Q: What chemical problem does this site on the DUF1398 domain-containing protein from Enterobacteriaceae pose for a nanobody?

A: Its helices and strands mix greasy and aromatic side chains with polar and charged ones. A binder has to cover the former while leaving the latter either water or a suitable partner.

Q: Here is the target: MELQLMLNHFFERVRKDANFNAFLIDLEYNNIAYYIYFVATGNVKIITHAGHFISIKSNRKLIKVNSTPNTQLIKLTSAKHFLGEHSYEKYCTDLATAGVFKWIVELNPKTRQYWSKDNQLLYIENVIMPL

And here is the starting nanobody: QVQLQESGGGLVQPGGSLRLSCAASGTDFEFSVMGWYRQAPGKERELVASIILKTIAIYAESVEGRFTISRDNVKNTLYLQMNSLKPEDTAMYYCRDENTGSWGQGTQVTVSS

Co-folded model of the target and the binder:
């Protein structure tokens, strides 16, 4: 089993209901300030309040990120994310089509931010613990 | 300079438990991604579990719910608690520092009636 496949399964689990709550609790206990998911590569960077960072390198196939943003597609894709309606791969490919280069999850306040390659904030949403 | 020393392997009956330890030195242990791998006879070495920071753990499907990876950053020690062991868990188990690519020497786990 490759580490990237295990990471994909992990992120599929955490974007749904009670698993997401447990993930947020784990991040807080580990003194995490935010993490970044890079859509093109699948790489993850985790940043602590103390200023340390952990880089998790992916060997996932690269996804081309569109240069023209589509905020409506980001909103739709995000809504489906909370419903669990498509695979993590589909989520990443739809975000790439919508021009998302990276997303950032901050823990205080709890937000998810979608950023373009040119570091423009395309969409921001509150991360609300489901039920 | 990174040194990893596994221990805690042995012979156990199906359904039994073992706890593996990996003592680490020469590394920035707290911020290293650590993993347990295993290699059964005639098979390739495979990832069993990985841990990021204190509690963010990832497991192979075949061991999820039965194995628990953990770490003690004061003692610089990685652990694998192995419960409900099955004959197919028989393998040499290795710890790895994913940041440096360093391996331990391995500890044998044999599950046999």
């Amino acid at each position: 089993m490759e580490l990237q496949l295990m990471l994909n399964h992990f992120f599929e689990r955490v974007r749904k209901d009670a698993n997401f709550n447990a993930f947020l609790i784990d991040l807080e206990y580990n003194n995490i300030a935010y993490y970044i998911y890079f859509v093109a590569t699948g790489n993850v960077k985790i940043i602590t309040h103390a200023g340390h960072f952990i880089s998790i390198k992916s060997n996932r196939k690269l996804i081309k990120v569109n240069s023209t943003p589509n905020t409506q597609l980001i909103k739709l894709t995000s809504a489906k994310h909370f419903l669990g309606e498509h695979s993590y791969e589909k989520y990443c490919t739809d975000l790439a089509t919508a021009g998302v280069f990276k997303w950032i999850v901050e823990l205080n306040p709890k937000t998810r931010q979608y950023w373009s390659k040119d570091n423009q904030l395309l969409y921001i949403e509150n991360v609300i613990m489901p039920l | 300079q990174v040194q990893l020393q596994e221990s805690g392997g042995g012979l156990v009956q199906p359904g039994g438990s073992l706890r593996l330890s990996c003592a680490a030195s020469g590394t920035d242990f707290e911020f290293s991604v650590m993993g347990w791998y295993r290699q059964a006879p005639g098979k390739e070495r495979e990832l069993v579990a990985s841990i990021i920071l204190k509690t963010i753990a990832i497991y192979a499907e075949s061991v999820e719910g039965r194995f628990t990876i953990s770490r003690d950053n004061v003692k610089n020690t990685l652990y694998l608690q192995m419960n409900s062991l099955k004959p197919e868990d028989t393998a040499m188990y290795y710890c790895r520092d994913e940041n440096t690519g360093s391996w331990g020497q391995g500890t044998q786990v044999t599950v046999s009636s």

How should I read your answers?

A: Every structure and effect on binding is a model's presumably reasonable guess, computed rather than measured. Numbering runs sequentially along each chain, without an antibody scheme. Each mutation is made in the best binder so far, the incumbent, and judged against it.

Q: In CDR2, K54 only grazes the target's N30. What does K54H do?

A: The design ranks lower and has no reliable pose. So faint a contact does not explain the drop.

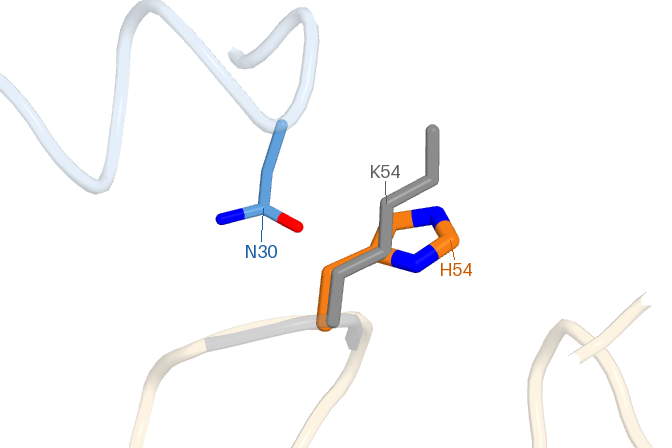
K54H is overlaid on the earlier pose near target N30, with the old side chain gray, the new one orange and target residues blue. Dashes in these pictures mark polar contacts in a single prediction; the text follows the consensus of the predictions, so the two can differ.

Q: Next door, T55 hydrogen-bonds to the target's N30. How does T55N fare?

A: It ranks higher and becomes the incumbent. N55 keeps that bond, adds one to target D26 and rests against target Y29, while binder K54 settles onto N30. Asparagine's longer reach probably engages more of this helix.

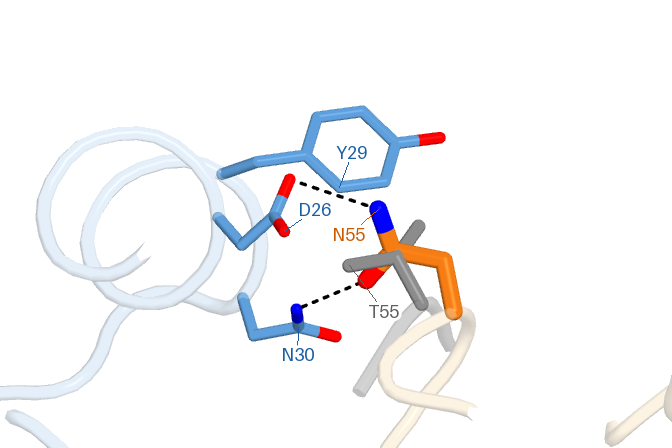
T55N is shown with target D26, Y29 and N30.

Q: L53, also in CDR2, nestles against target N30, I32 and I54. What about L53W?

A: That design ranks far lower, and the model cannot place it confidently. The double ring is probably too large for the space between helix and strand.

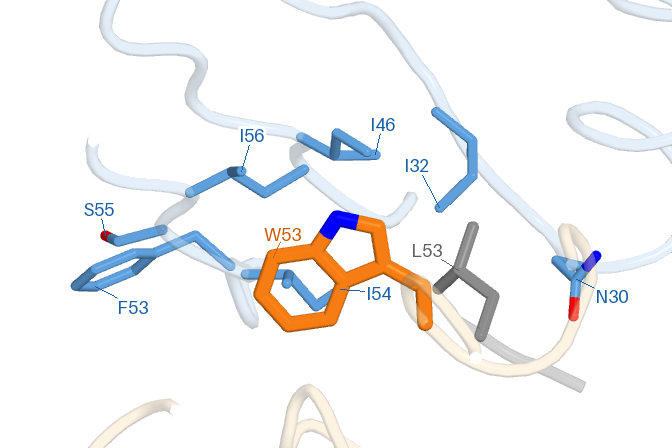
L53W is overlaid on the earlier pose near target N30, I32, I46 and I54.

Q: In CDR1, F31 lies against H52 and I54 on a target strand. What comes of F31L?

A: It ranks lower. L31 still touches I54 but loses H52, and a new backbone hydrogen bond between binder framework L47 and target M1 does not make up the difference. The broad ring seems better able to span both strand residues.

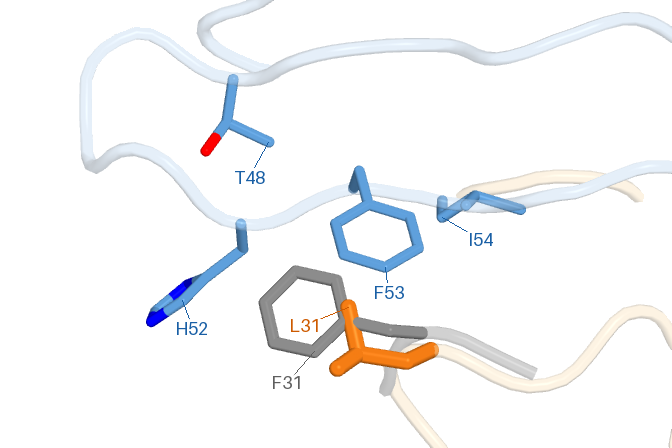
F31L appears with target T48, H52, F53 and I54.

Q: K54 now leans on target N30 and makes a backbone hydrogen bond to it. And K54Y?

A: The design ranks lower, with no dependable pose. Tyrosine offers the same backbone groups, so the trouble may be a rigid ring replacing a flexible, charged chain.

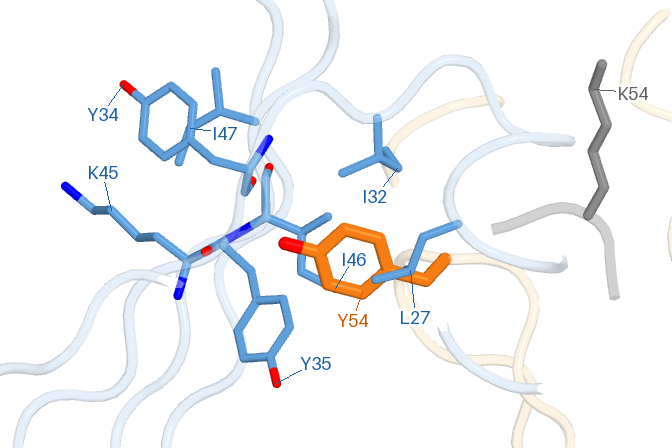
K54Y is overlaid on the earlier pose near target L27, I32, Y34 and Y35.

Q: I58 in CDR2 meets M6, L7 and F10 on a target helix. Does I58L matter?

A: It ranks higher, so the incumbent now carries T55N and I58L. L58 touches the same residues, which leaves the gain unexplained by contacts alone. Moving the branch one carbon outward may improve the fit to this greasy surface.

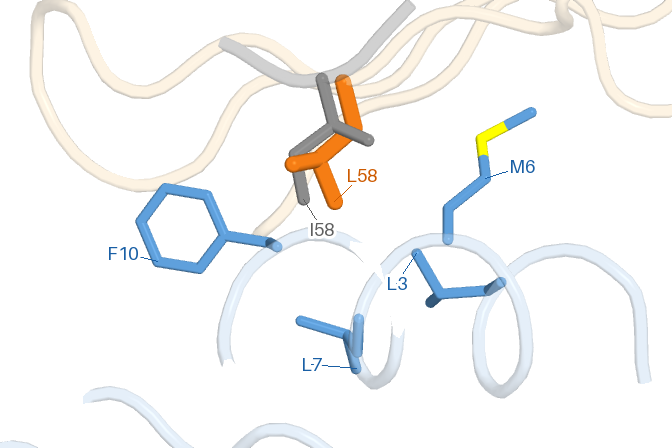
I58L is shown with target L3, M6, L7 and F10.

Q: N55 hydrogen-bonds to target D26 and N30 and touches Y29. What happens with N55G?

A: The design ranks far lower, and its placement becomes uncertain. Glycine leaves no side chain to meet the helix and may also loosen the loop.

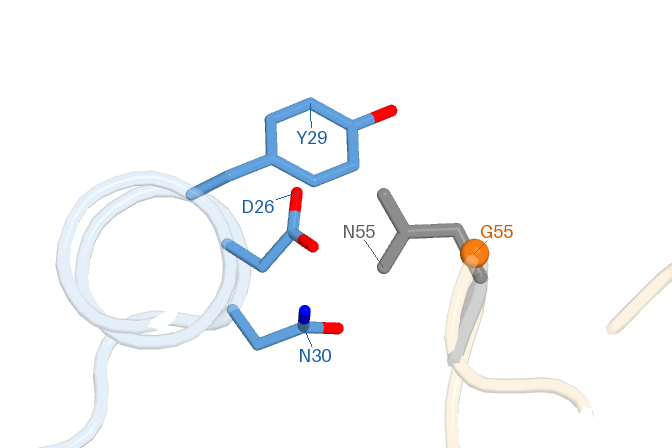
N55G is overlaid on the earlier pose beside target D26, Y29 and N30.

Q: And L53G, at the leucine touching target N30, I32 and I54?

A: It too ranks far lower, without a trustworthy pose. Removing the side chain presumably leaves a gap where leucine covers nonpolar surface.

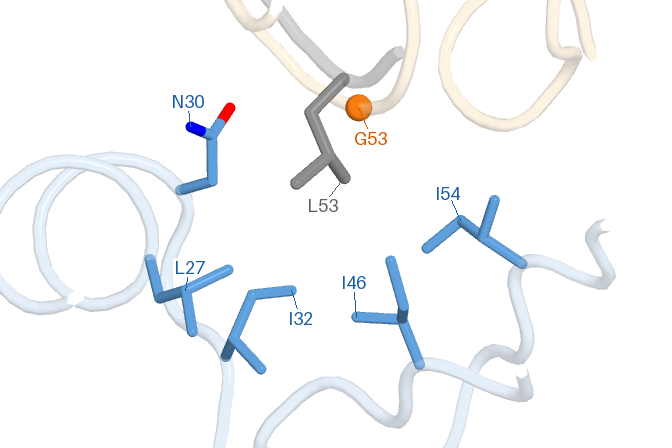
L53G is overlaid on the earlier pose near target N30, I32 and I54.

Q: How does L53P do against those same neighbors?

A: It ranks far lower. The nanobody adopts a different pose, in which P53 has no consistent contact with the target. Proline's short reach and constrained backbone could both contribute.

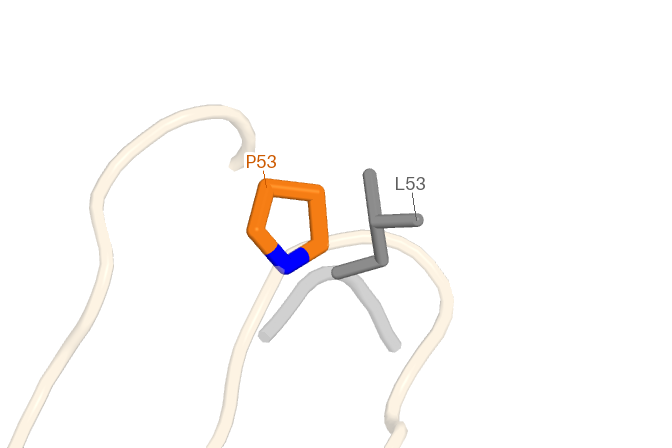
L53P is shown with the old binder overlaid on the new pose and no target residue close enough to draw.

Q: What does F31T do to the design, given that ring's contacts with target H52 and I54?

A: It ranks far lower, and no convincing pose emerges. Small, polar threonine costs more than leucine does here, suggesting that this strand favors a large hydrophobic partner.

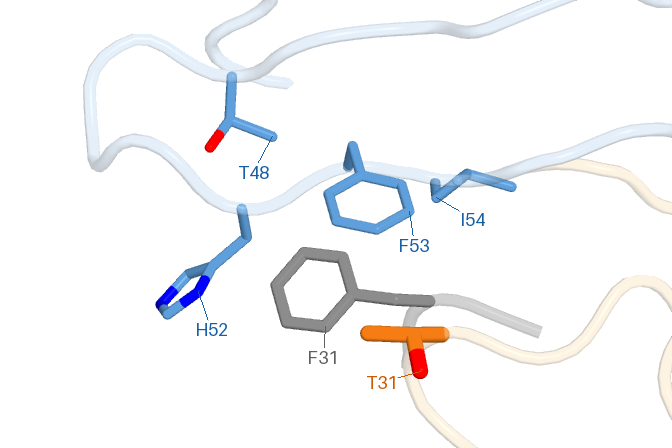
F31T appears with target T48, H52, F53 and I54.

Q: L53F puts a phenyl ring where leucine meets target N30, I32 and I54. Where does it rank?

A: Far lower, with the binder's position unresolved. Being hydrophobic is apparently not enough, as a flat, larger ring may not fit where a branched chain does.

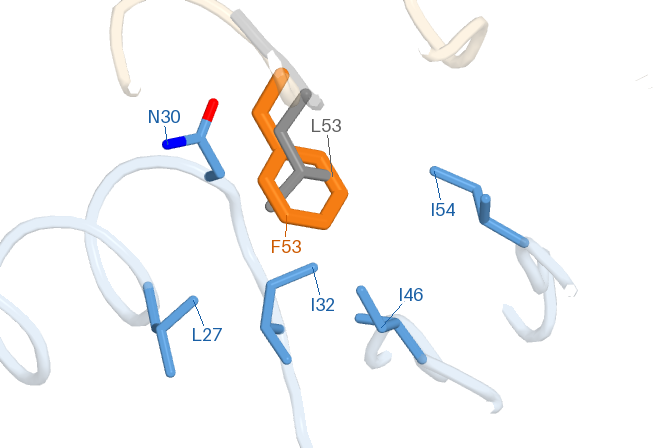
L53F is shown with target L27, N30, I32, I46 and I54.

Q: Over in CDR3, E98 rests on the target's L3. What about E98D?

A: The design ranks lower. D98 hardly reaches L3, and binder N99 loses its hydrogen bond to the backbone of target S55. Since the charge is unchanged, the missing methylene is the likely cause, perhaps through a small shift of the loop.

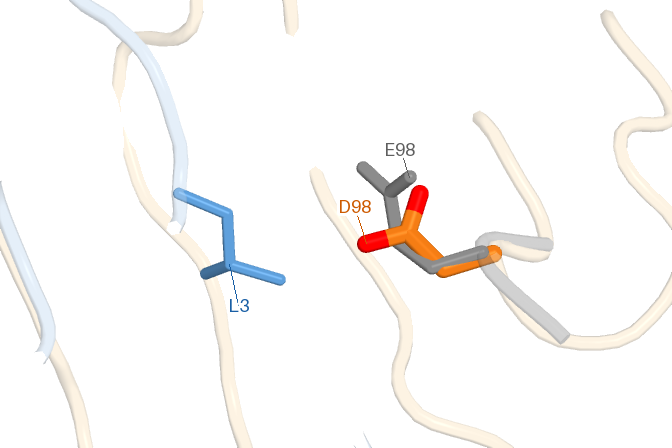
E98D appears beside target L3.

Q: In the incumbent, K54 lies along target Y29 and N30, with its backbone hydrogen bond to N30. How does K54S fare?

A: It ranks far lower and cannot be placed reliably. Serine is probably too short to replace lysine's carbon chain against the helix, though the lost charge could also matter.

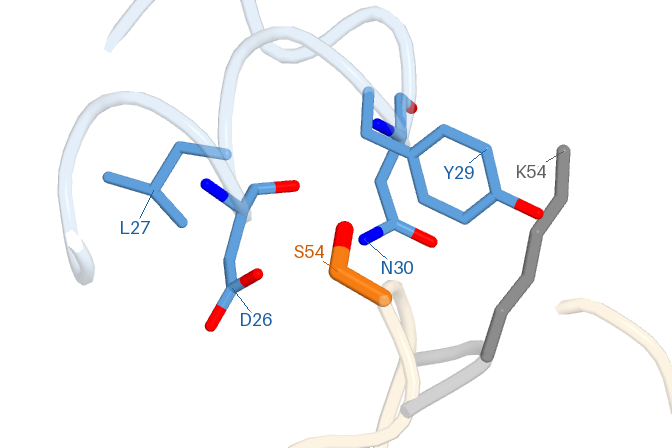
K54S is overlaid on the earlier pose near target D26, L27, Y29 and N30.

Q: The binder's I56, in CDR2, touches target F10, F23 and D26. What follows from I56P?

A: A far lower rank, and no settled pose. Proline likely gives up packing against both aromatic rings, and its lack of a backbone NH may disturb the local fold.

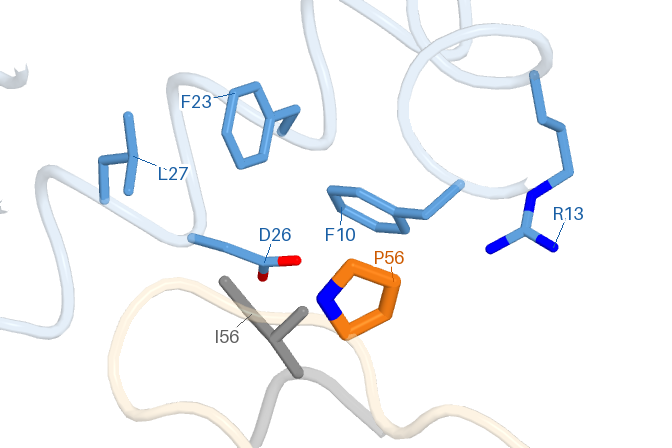
Binder I56P is overlaid on the earlier pose near target F10, F23, D26 and L27.

Q: The binder's I52, also in CDR2, sits against the target's own I56. And I52W?

A: That design ranks far lower, leaving the model unsure where it docks. Tryptophan may crowd the target strand, although one substitution says little about what else would fit.

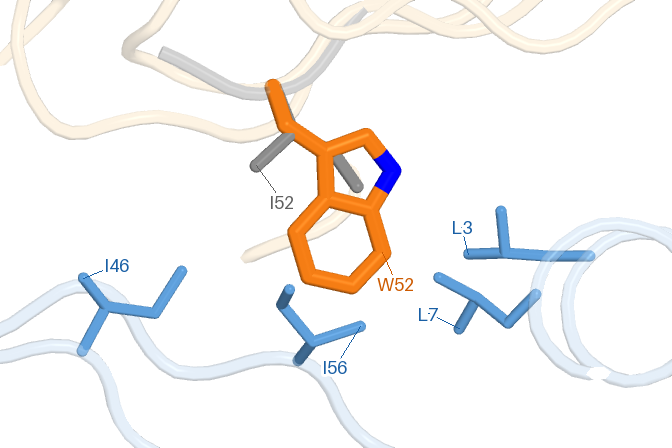
I52W is overlaid on the earlier pose near target L3, L7, I46 and I56.

Q: N55R replaces the asparagine that hydrogen-bonds to target D26 and N30 and touches Y29. What is the result?

A: It ranks higher and becomes the incumbent, keeping I58L. R55 lies against D26 and Y29 with neither hydrogen bond. Binder L53 gains target I46 and binder I56 gains target L27, while binder K54 stops packing against N30 and binder E98 leaves target L3. The gain may come from this closer hydrophobic seating. A positive charge near D26 could help too, though no salt bridge is predicted.

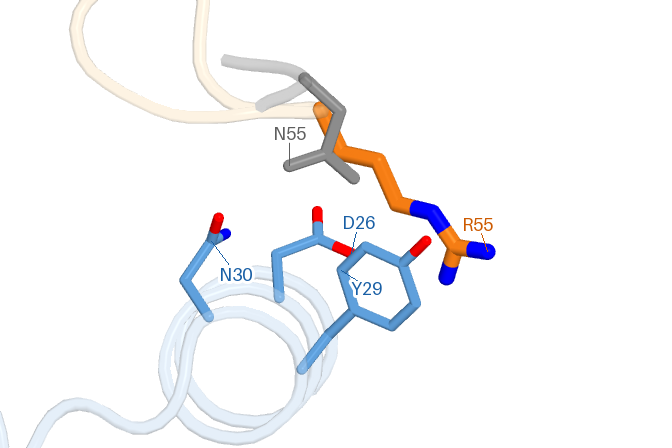
N55R is shown with target D26, Y29 and N30.

Q: Binder I56 now contacts target F10, F23, D26 and L27. What does I56F do?

A: It ranks far lower and lacks a credible pose. Despite the aromatic neighbors, the space probably suits compact isoleucine better than another ring.

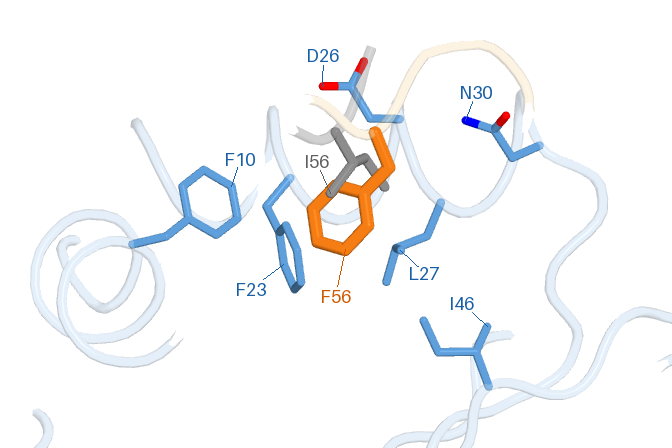
Binder I56F appears with target F10, F23, D26 and L27.

Q: And L53N, with the leucine now against target N30, I32, I46 and I54?

A: The design ranks far lower, again with uncertain placement. Asparagine is close to leucine in size, so the likely penalty is burying a polar amide among isoleucines.

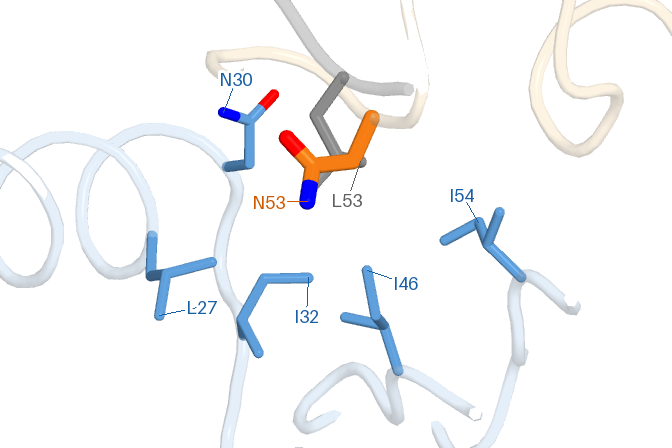
L53N is overlaid on the earlier pose near target N30, I32, I46 and I54.

Q: Which design stands highest overall?

A: The one carrying I58L and T55R, the latter reached by way of asparagine. It ranks far higher than the start, and its predicted interface is moderately confident.

Its sequence is: QVQLQESGGGLVQPGGSLRLSCAASGTDFEFSVMGWYRQAPGKERELVASIILKRIALYAESVEGRFTISRDNVKNTLYLQMNSLKPEDTAMYYCRDENTGSWGQGTQVTVSS

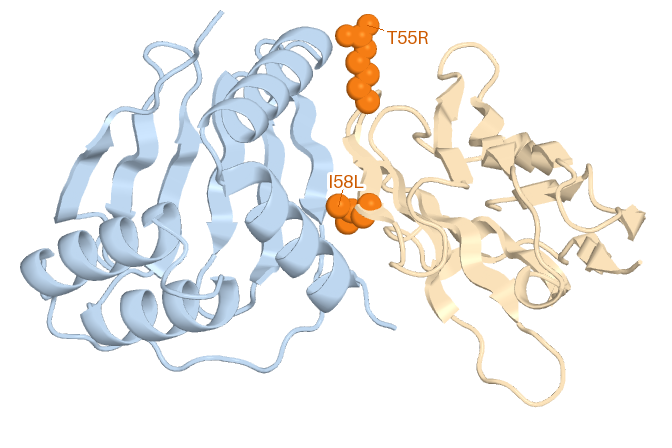
The whole complex is shown with the target pale blue, the binder pale orange and the side chains from T55R and I58L as orange spheres.

Q: What does this target want from a binder?

A: The predictions favor an interface carried by CDR2, with closely fitted aliphatic side chains. Binder L53 meets target N30, I32, I46 and I54, and every replacement tried there ranks far lower. Binder I56 suits the patch around target F10, F23 and L27, binder I52 covers target I56, and leucine is preferred to isoleucine at binder position 58, against target M6, L7 and F10.

Along the more polar helix face, they favor side chains with reach. Binder K54 lies on target Y29 and keeps its backbone bond to N30, while arginine, or less favorably asparagine, at binder position 55 meets target D26 and Y29. Outside CDR2, the binder's aromatic F31 spans target H52 and I54, its framework L47 covers target L3 and M6, and its N99 bonds to the backbone of target S55, though L47 and N99 are untested by mutation.

The predictions argue against the aromatic rings tried at binder positions 52, 53, 54 and 56, proline at 53 or 56, a polar amide at 53, and smaller side chains at 31, 53, 54, 55 or 98.